Q: The target is a peptidase S24/S26A/S26B/S26C domain-containing protein from unclassified Gammaproteobacteria.

Target sequence: MLNLFQVSGVSMMPSYKPRQYVLSFASRNIKKDDVIVFKDSKNEKFIKRVSWVNNEKFKVQSDNKNYPSVILGKVLETKDIIGKVIFKF

Starting minibinder: MLSEEERERRAKFEQVVDEVEARLERFARESRHLSPEERRRQAERLSRELAEMAERILGRRAPAVRAQ

Structure prediction before any mutation:
Amino acid sequence: MLNLFQVSGVSMMPSYKPRQYVLSFASRNIKKDDVIVFKDSKNEKFIKRVSWVNNEKFKVQSDNKNYPSVILGKVLETKDIIGKVIFKF
Amino acid sequence: MLSEEERERRAKFEQVVDEVEARLERFARESRHLSPEERRRQAERLSRELAEMAERILGRRAPAVRAQ
Repeated sequence: MLNLFQVSGVSMMPSYKPRQYVLSFASRNIKKDDVIVFKDSKNEKFIKRVSWVNNEKFKVQSDNKNYPSVILGKVLETKDIIGKVIFKF
Repeated sequence: MLSEEERERRAKFEQVVDEVEARLERFARESRHLSPEERRRQAERLSRELAEMAERILGRRAPAVRAQ
């Protein structure tokens, strides 16, 4: 299943710019350096790069090193993954 | 009525996804023998056209994903 999102914000620059569209494929089978879309407890959607994965846990990082996010230090669960980004335009 | 609105939004997203796929397949066929620079220029044009099409079909209300 494919999903379409529009990027809001700058934490994934220069790789993903504000207002770019991304297509994601619904899969929770991720590896380090995949770019993914996942949700938080408020069902807000985020785009980030996988920095670490182990079983059903993972961590993320932002591509824009000048834009740290509170979520970067958290251990996240793969059940919250919406999909893997496969295309941008 | 809410279900019908959700179906319409899903249909519009699927329309955009289908068109993106078709345009990418055509680009792959037609750009096979282009120089790297010409391929890059045509890829940039395709990206602009896809974004304009997505904007027209979705009305600037595609679901957002936060890069925060």

A: All structures and binding outcomes here are computed, not measured.

Q: Is the candidate with Glu55→Leu and Ala67→Lys predicted to bind worse than the starting design?

A: Yes, worse. Binder Glu55, in the second helix, hydrogen-bonds to target Tyr21, which leucine's side chain cannot do. Ala67, in the binder's strand, makes backbone hydrogen bonds to target Ser8, Val10 and Ser11, where lysine may be too bulky. The candidate has no reliable pose, and either mutation could be responsible.

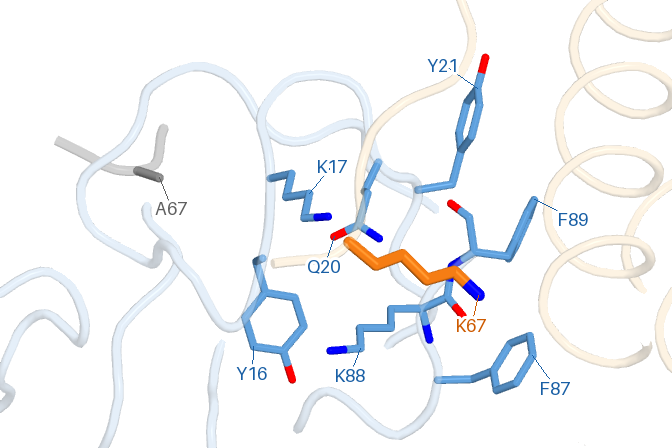
Ala67→Lys laid onto the earlier pose, with target Tyr16, Lys17 and Tyr21 drawn; old side chains are gray, new ones orange and target residues blue. Each close-up shows one of several predicted models, with close polar atoms joined by dashes; the text follows the consensus of the predictions, so the two can differ.

Q: Do Glu21→Ile and Ser47→Arg together enhance predicted affinity, reduce it or leave it alone?

A: They greatly enhance it. Neither original residue touches the target consistently. Now Ile21, in the binder's first helix, packs against target Leu2, and Arg47, in the second, against target Phe89. Both plausibly cover hydrophobic surface, though their shares cannot be separated. This becomes the best design so far.

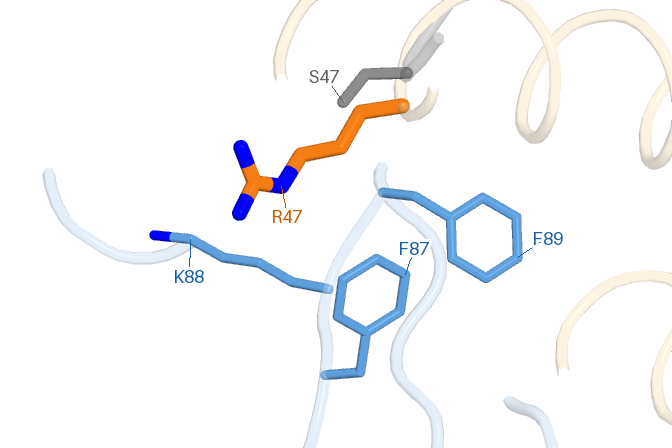
Ser47→Arg with target Phe87, Lys88 and Phe89.

Q: Are Ala51→Arg and Ala67→Gln bad news for predicted binding?

A: Yes, bad news. Binder position 51, in the second helix, keeps its contacts with target Tyr21 and Phe89. Gln67 reaches target Tyr67 but loses alanine's backbone pairing with Ser8, Val10 and Ser11, despite other hydrogen bonds to the last two. Binder Arg66 and Gln68 also lose backbone bonds. This suggests a displaced strand, though Arg51 may contribute.

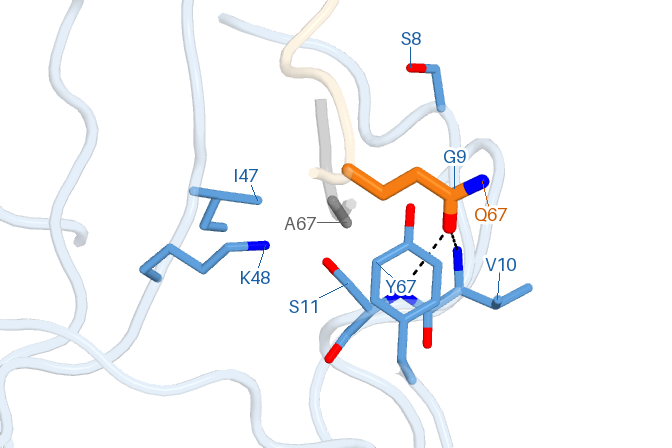
Ala67→Gln with target Ser8, Val10, Ser11 and Tyr67.

Q: Do Ile21→His and Ala67→Lys strengthen predicted binding?

A: No, it gets much weaker, and no dependable pose emerges. Histidine is a more polar partner for target Leu2 than isoleucine, and lysine again replaces the small alanine beside target Gly9 and Met12. Either could hurt.

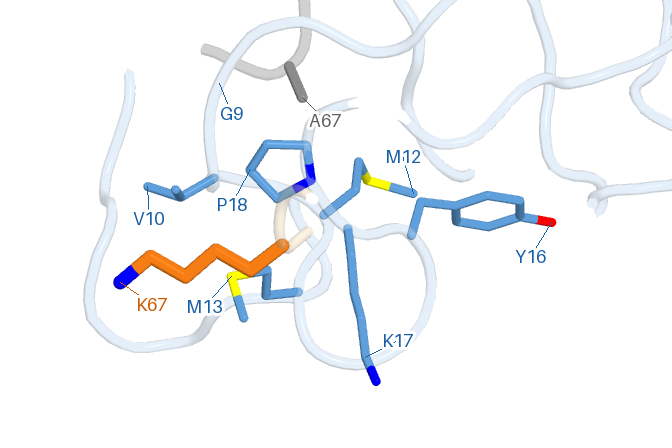
Ala67→Lys laid onto the earlier pose, with target Gly9, Val10 and Met12.

Q: Is Gln68→Asp a help, a hindrance or neither in the predictions?

A: Neither, really. The binder's last residue hydrogen-bonds to target Ser11 and Lys48 through its backbone, which probably makes the side chain secondary. Aspartate keeps those bonds and adds a contact with target Tyr67, but is not carried forward.

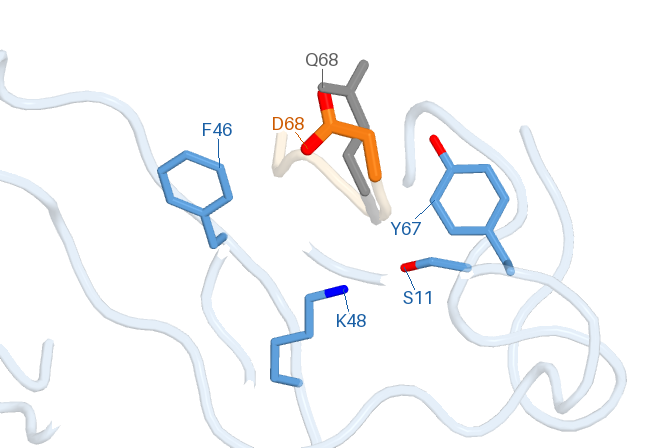
Gln68→Asp with target Ser11, Lys48 and Tyr67.

Q: Is the Ala64→Ser candidate predicted to bind worse than the best design so far?

A: No, it is equivalent. Ala64, in the binder's strand, only grazes target Phe5, Gln6 and Lys45. Serine also brushes Ser8, but makes no firm contact. Alanine stays.

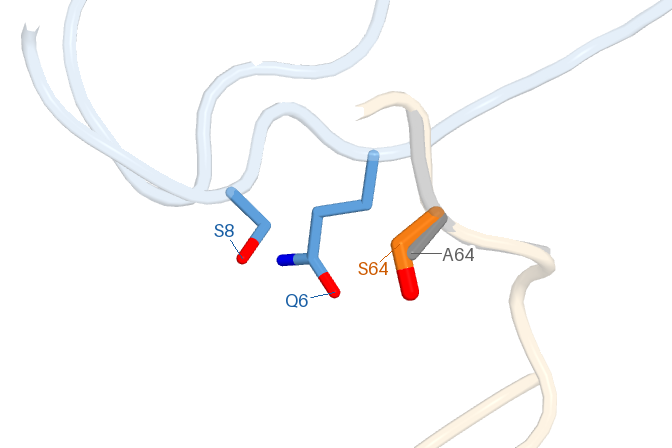
Ala64→Ser with target Gln6 and Ser8.

Q: How would you classify the predicted effect of Arg47→Leu with Leu58→Phe?

A: Affinity-reducing. Binder Leu47 touches target Phe87 as well as Phe89. At the end of the second helix, Phe58 packs against target Leu4 and Tyr21, whereas leucine only skims Leu4. These added contacts do not explain the loss, and neither mutation is isolated.

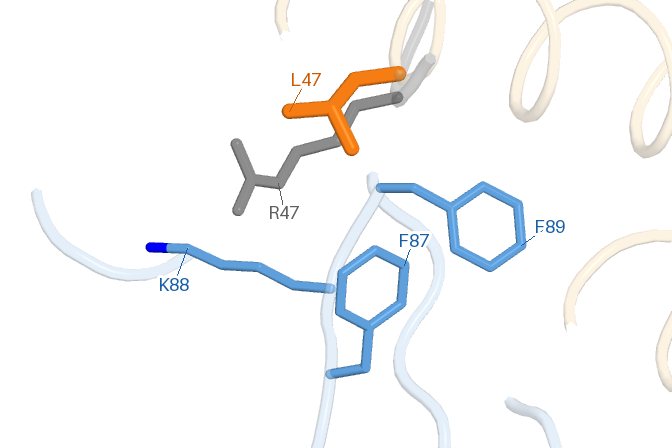
Arg47→Leu with target Phe87, Lys88 and Phe89.

Q: Do the predictions make Ala54→Ile with Gly59→Ser bad news?

A: Yes, very bad news, with no trustworthy pose. Binder Ala54, in the second helix, rests against target Tyr21, where branched isoleucine may not fit. Gly59, in the following loop, hardly touches Tyr21, but may allow a turn that serine disfavors. Both explanations remain open.

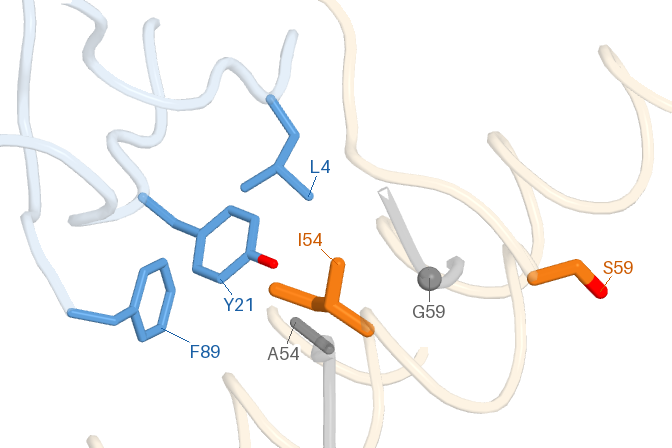
Ala54→Ile and Gly59→Ser with target Leu4, Tyr21 and Phe89.

Q: Are Ala64→Ser and Arg66→Gln expected to strengthen binding?

A: No, it stays about the same. Binder Ser64 again makes only glancing contacts. Gln66, in the same strand, loses arginine's salt bridge to target Glu44 but keeps the backbone bonds to Lys45 and Ile47 and the packing against Phe46. The salt bridge therefore seems dispensable. Neither mutation is kept.

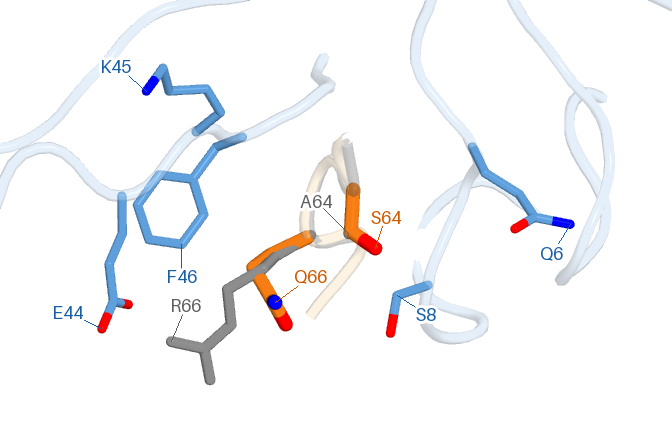
Arg66→Gln and Ala64→Ser with target Ser8, Glu44, Lys45 and Phe46.

Q: What is your verdict on Ala54→Met for predicted binding?

A: A large hindrance. Binder position 54 trades target Tyr21 for Leu23, and the helices' contacts rearrange. Some new ones form, but binder Val16, Val17 and Leu50 lose target Leu4, Leu2 and Phe87, respectively. As the only mutation here, methionine suggests that a larger side chain keeps the helices from seating as before.

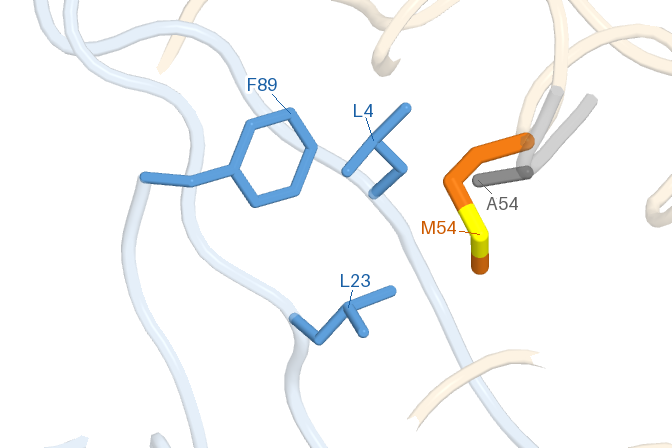
Ala54→Met with target Leu4, Leu23 and Phe89, the old binder laid onto the new pose.

Q: Is the Gln68→Thr candidate worse in predicted binding?

A: No, it is equivalent. Like aspartate, threonine preserves the backbone bonds to target Ser11 and Lys48. Binder Val16 loses its contact with target Leu4 at no evident cost. Glutamine stays.

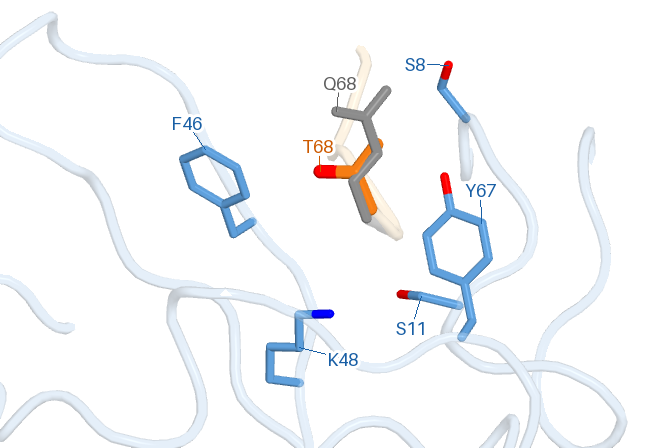
Gln68→Thr with target Ser11, Phe46 and Lys48.

Q: Is Ala51→Val with Ala62→Leu predicted to be affinity-enhancing, affinity-reducing or neutral?

A: Strongly affinity-reducing. Binder Ala51 sits against target Tyr21 and Phe89, while Ala62, in the loop before the strand, lightly touches target Gln6 and Tyr21. Extra bulk at either might crowd Tyr21, but without a reliable pose that is conjecture.

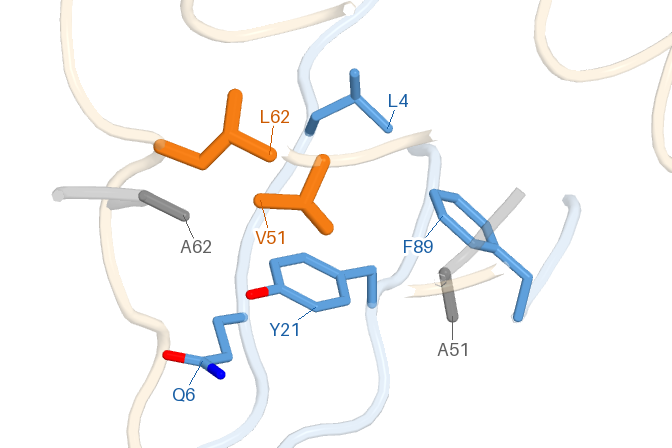
Ala62→Leu and Ala51→Val with target Gln6, Tyr21 and Phe89.

Q: Is Arg47→Tyr bad news for modelled binding?

A: Yes, bad news. Like leucine, tyrosine at binder position 47 contacts both target Phe87 and Phe89, yet fares worse than arginine. Arginine's flexible chain and positive charge may suit the ring of Phe89, which also ends the target chain, though the contacts do not establish this.

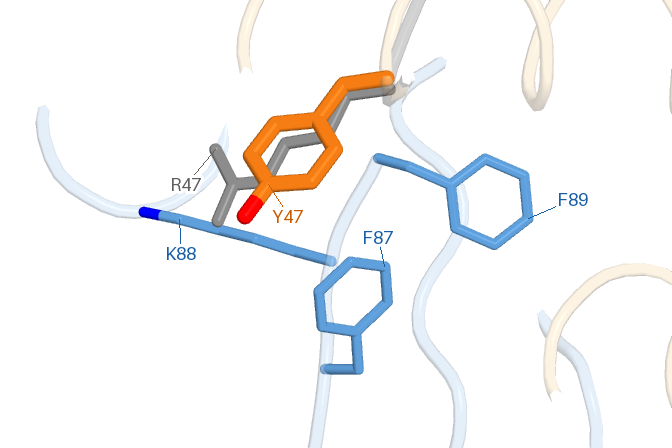
Arg47→Tyr with target Phe87, Lys88 and Phe89.

Q: Does Ala64→Val strengthen predicted binding?

A: Yes, it does. Binder Val64 packs against target Ser8, where alanine and serine make only faint contacts nearby. Valine also favors strand conformations, which may steady the backbone pairing. Although binder Val16 loses target Leu4, this becomes the best design so far.

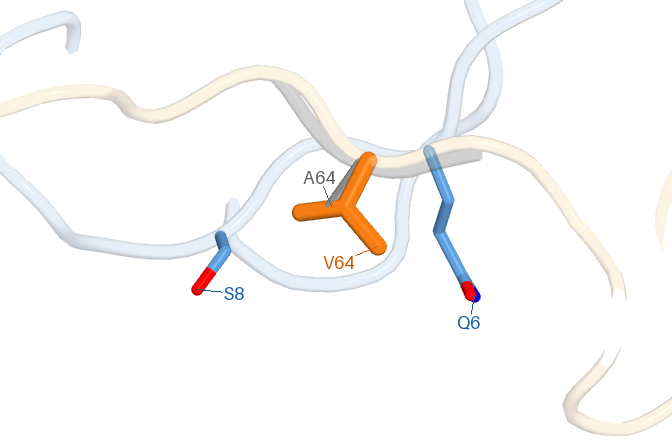
Ala64→Val with target Gln6 and Ser8.

Q: Are Phe13→Ser and Ile21→Leu a predicted help, a hindrance or neither?

A: A help. In the binder's first helix, Phe13 scarcely touches target Leu2, and serine makes no lasting contact. Ile21 has no steady contact in the Val64 design, whereas Leu21 packs against Leu2, and binder Val16 regains target Leu4. The helix may sit better, though neither mutation alone can take the credit. Both are carried forward.

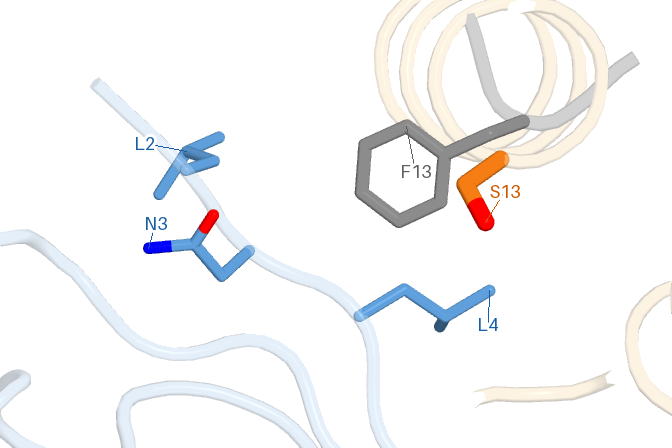
Phe13→Ser with target Leu2, Asn3 and Leu4.

Q: Is the candidate with Leu50→Ile and Ala54→Lys predicted to bind worse than the best design so far?

A: Yes, far worse, with no convincing pose. Binder Leu50, in the second helix, packs against target Phe87 and Phe89, and Ala54 against Tyr21 and Phe89. Lysine brings bulk and charge to that aromatic patch, consistent with the other losses on enlarging position 54, but isoleucine's different shape may also matter.

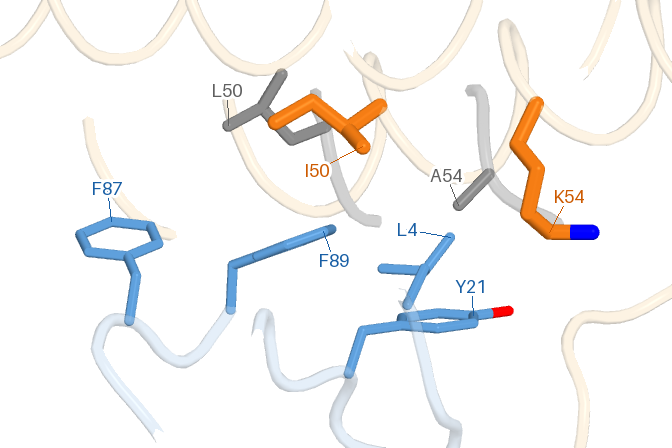
Ala54→Lys and Leu50→Ile with target Tyr21, Phe87 and Phe89.

Q: How do the predictions classify Ala51→Val with Arg66→Asp?

A: Strongly affinity-reducing. Binder Val51 keeps target Tyr21 but loses Phe89. The first helix shifts its contacts, gaining some while Val16, Leu21 and Leu24 lose target Leu4, Leu2 and Phe87. Asp66 retains the backbone bonds but replaces the salt bridge with a like charge near target Glu44. Since glutamine does without that bridge, repulsion or crowding by Val51 seems the likelier cause.

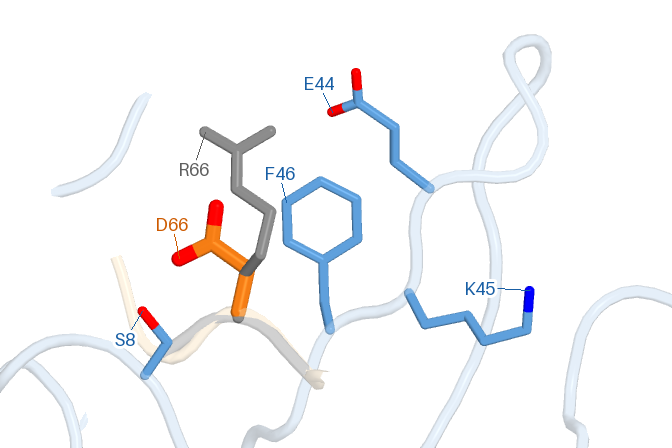
Arg66→Asp with target Glu44, Lys45 and Phe46.

Q: Which design is best overall?

A: The one carrying Phe13→Ser, Glu21→Leu, Ser47→Arg and Ala64→Val. It is predicted to bind far better than the start, with a confidently modelled interface.

Final sequence: MLSEEERERRAKSEQVVDEVLARLERFARESRHLSPEERRRQAERLRRELAEMAERILGRRAPVVRAQ

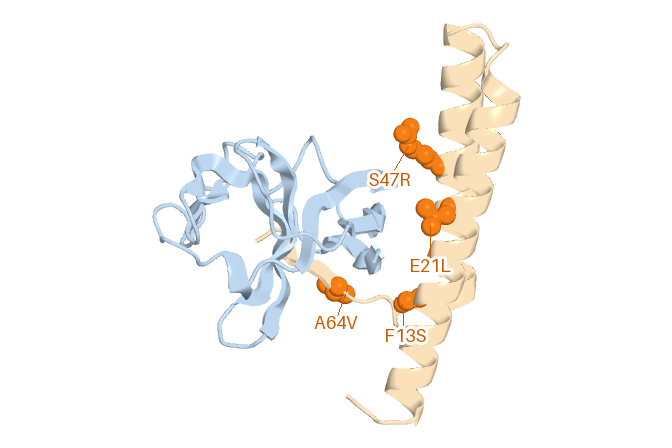
The final complex, target pale blue and binder pale orange, with side chains that differ from the start as orange spheres.

Q: What does this target want from a binder?

A: The predictions favor a strand that pairs with the target's backbone, plus two helices covering its hydrophobic face. Binder Pro63 and residues 65 to 68 supply the backbone hydrogen bonds, with Val65 nestled among target Phe5, Val7, Val37, Phe46 and Ile47. Valine is preferred at binder position 64 and alanine at 67. Position 68 tolerates different polar residues, and 66 accepts arginine or glutamine.

On the helices, they favor aliphatic residues at binder positions 16, 17 and 21 against target Leu2 and Leu4, and at 20, 24 and 50 against Phe87 and Phe89. The best design also has Arg47 against target Phe89, Glu55 hydrogen-bonded to target Tyr21, and small alanines at 51 and 54.

The clearest things to avoid are extra bulk at binder position 54 and tyrosine in place of Arg47. Larger residues at 51 or 67 and aspartate at 66 also look unfavorable, though they appear only in paired mutations. More hydrophobic contact does not by itself improve predicted binding.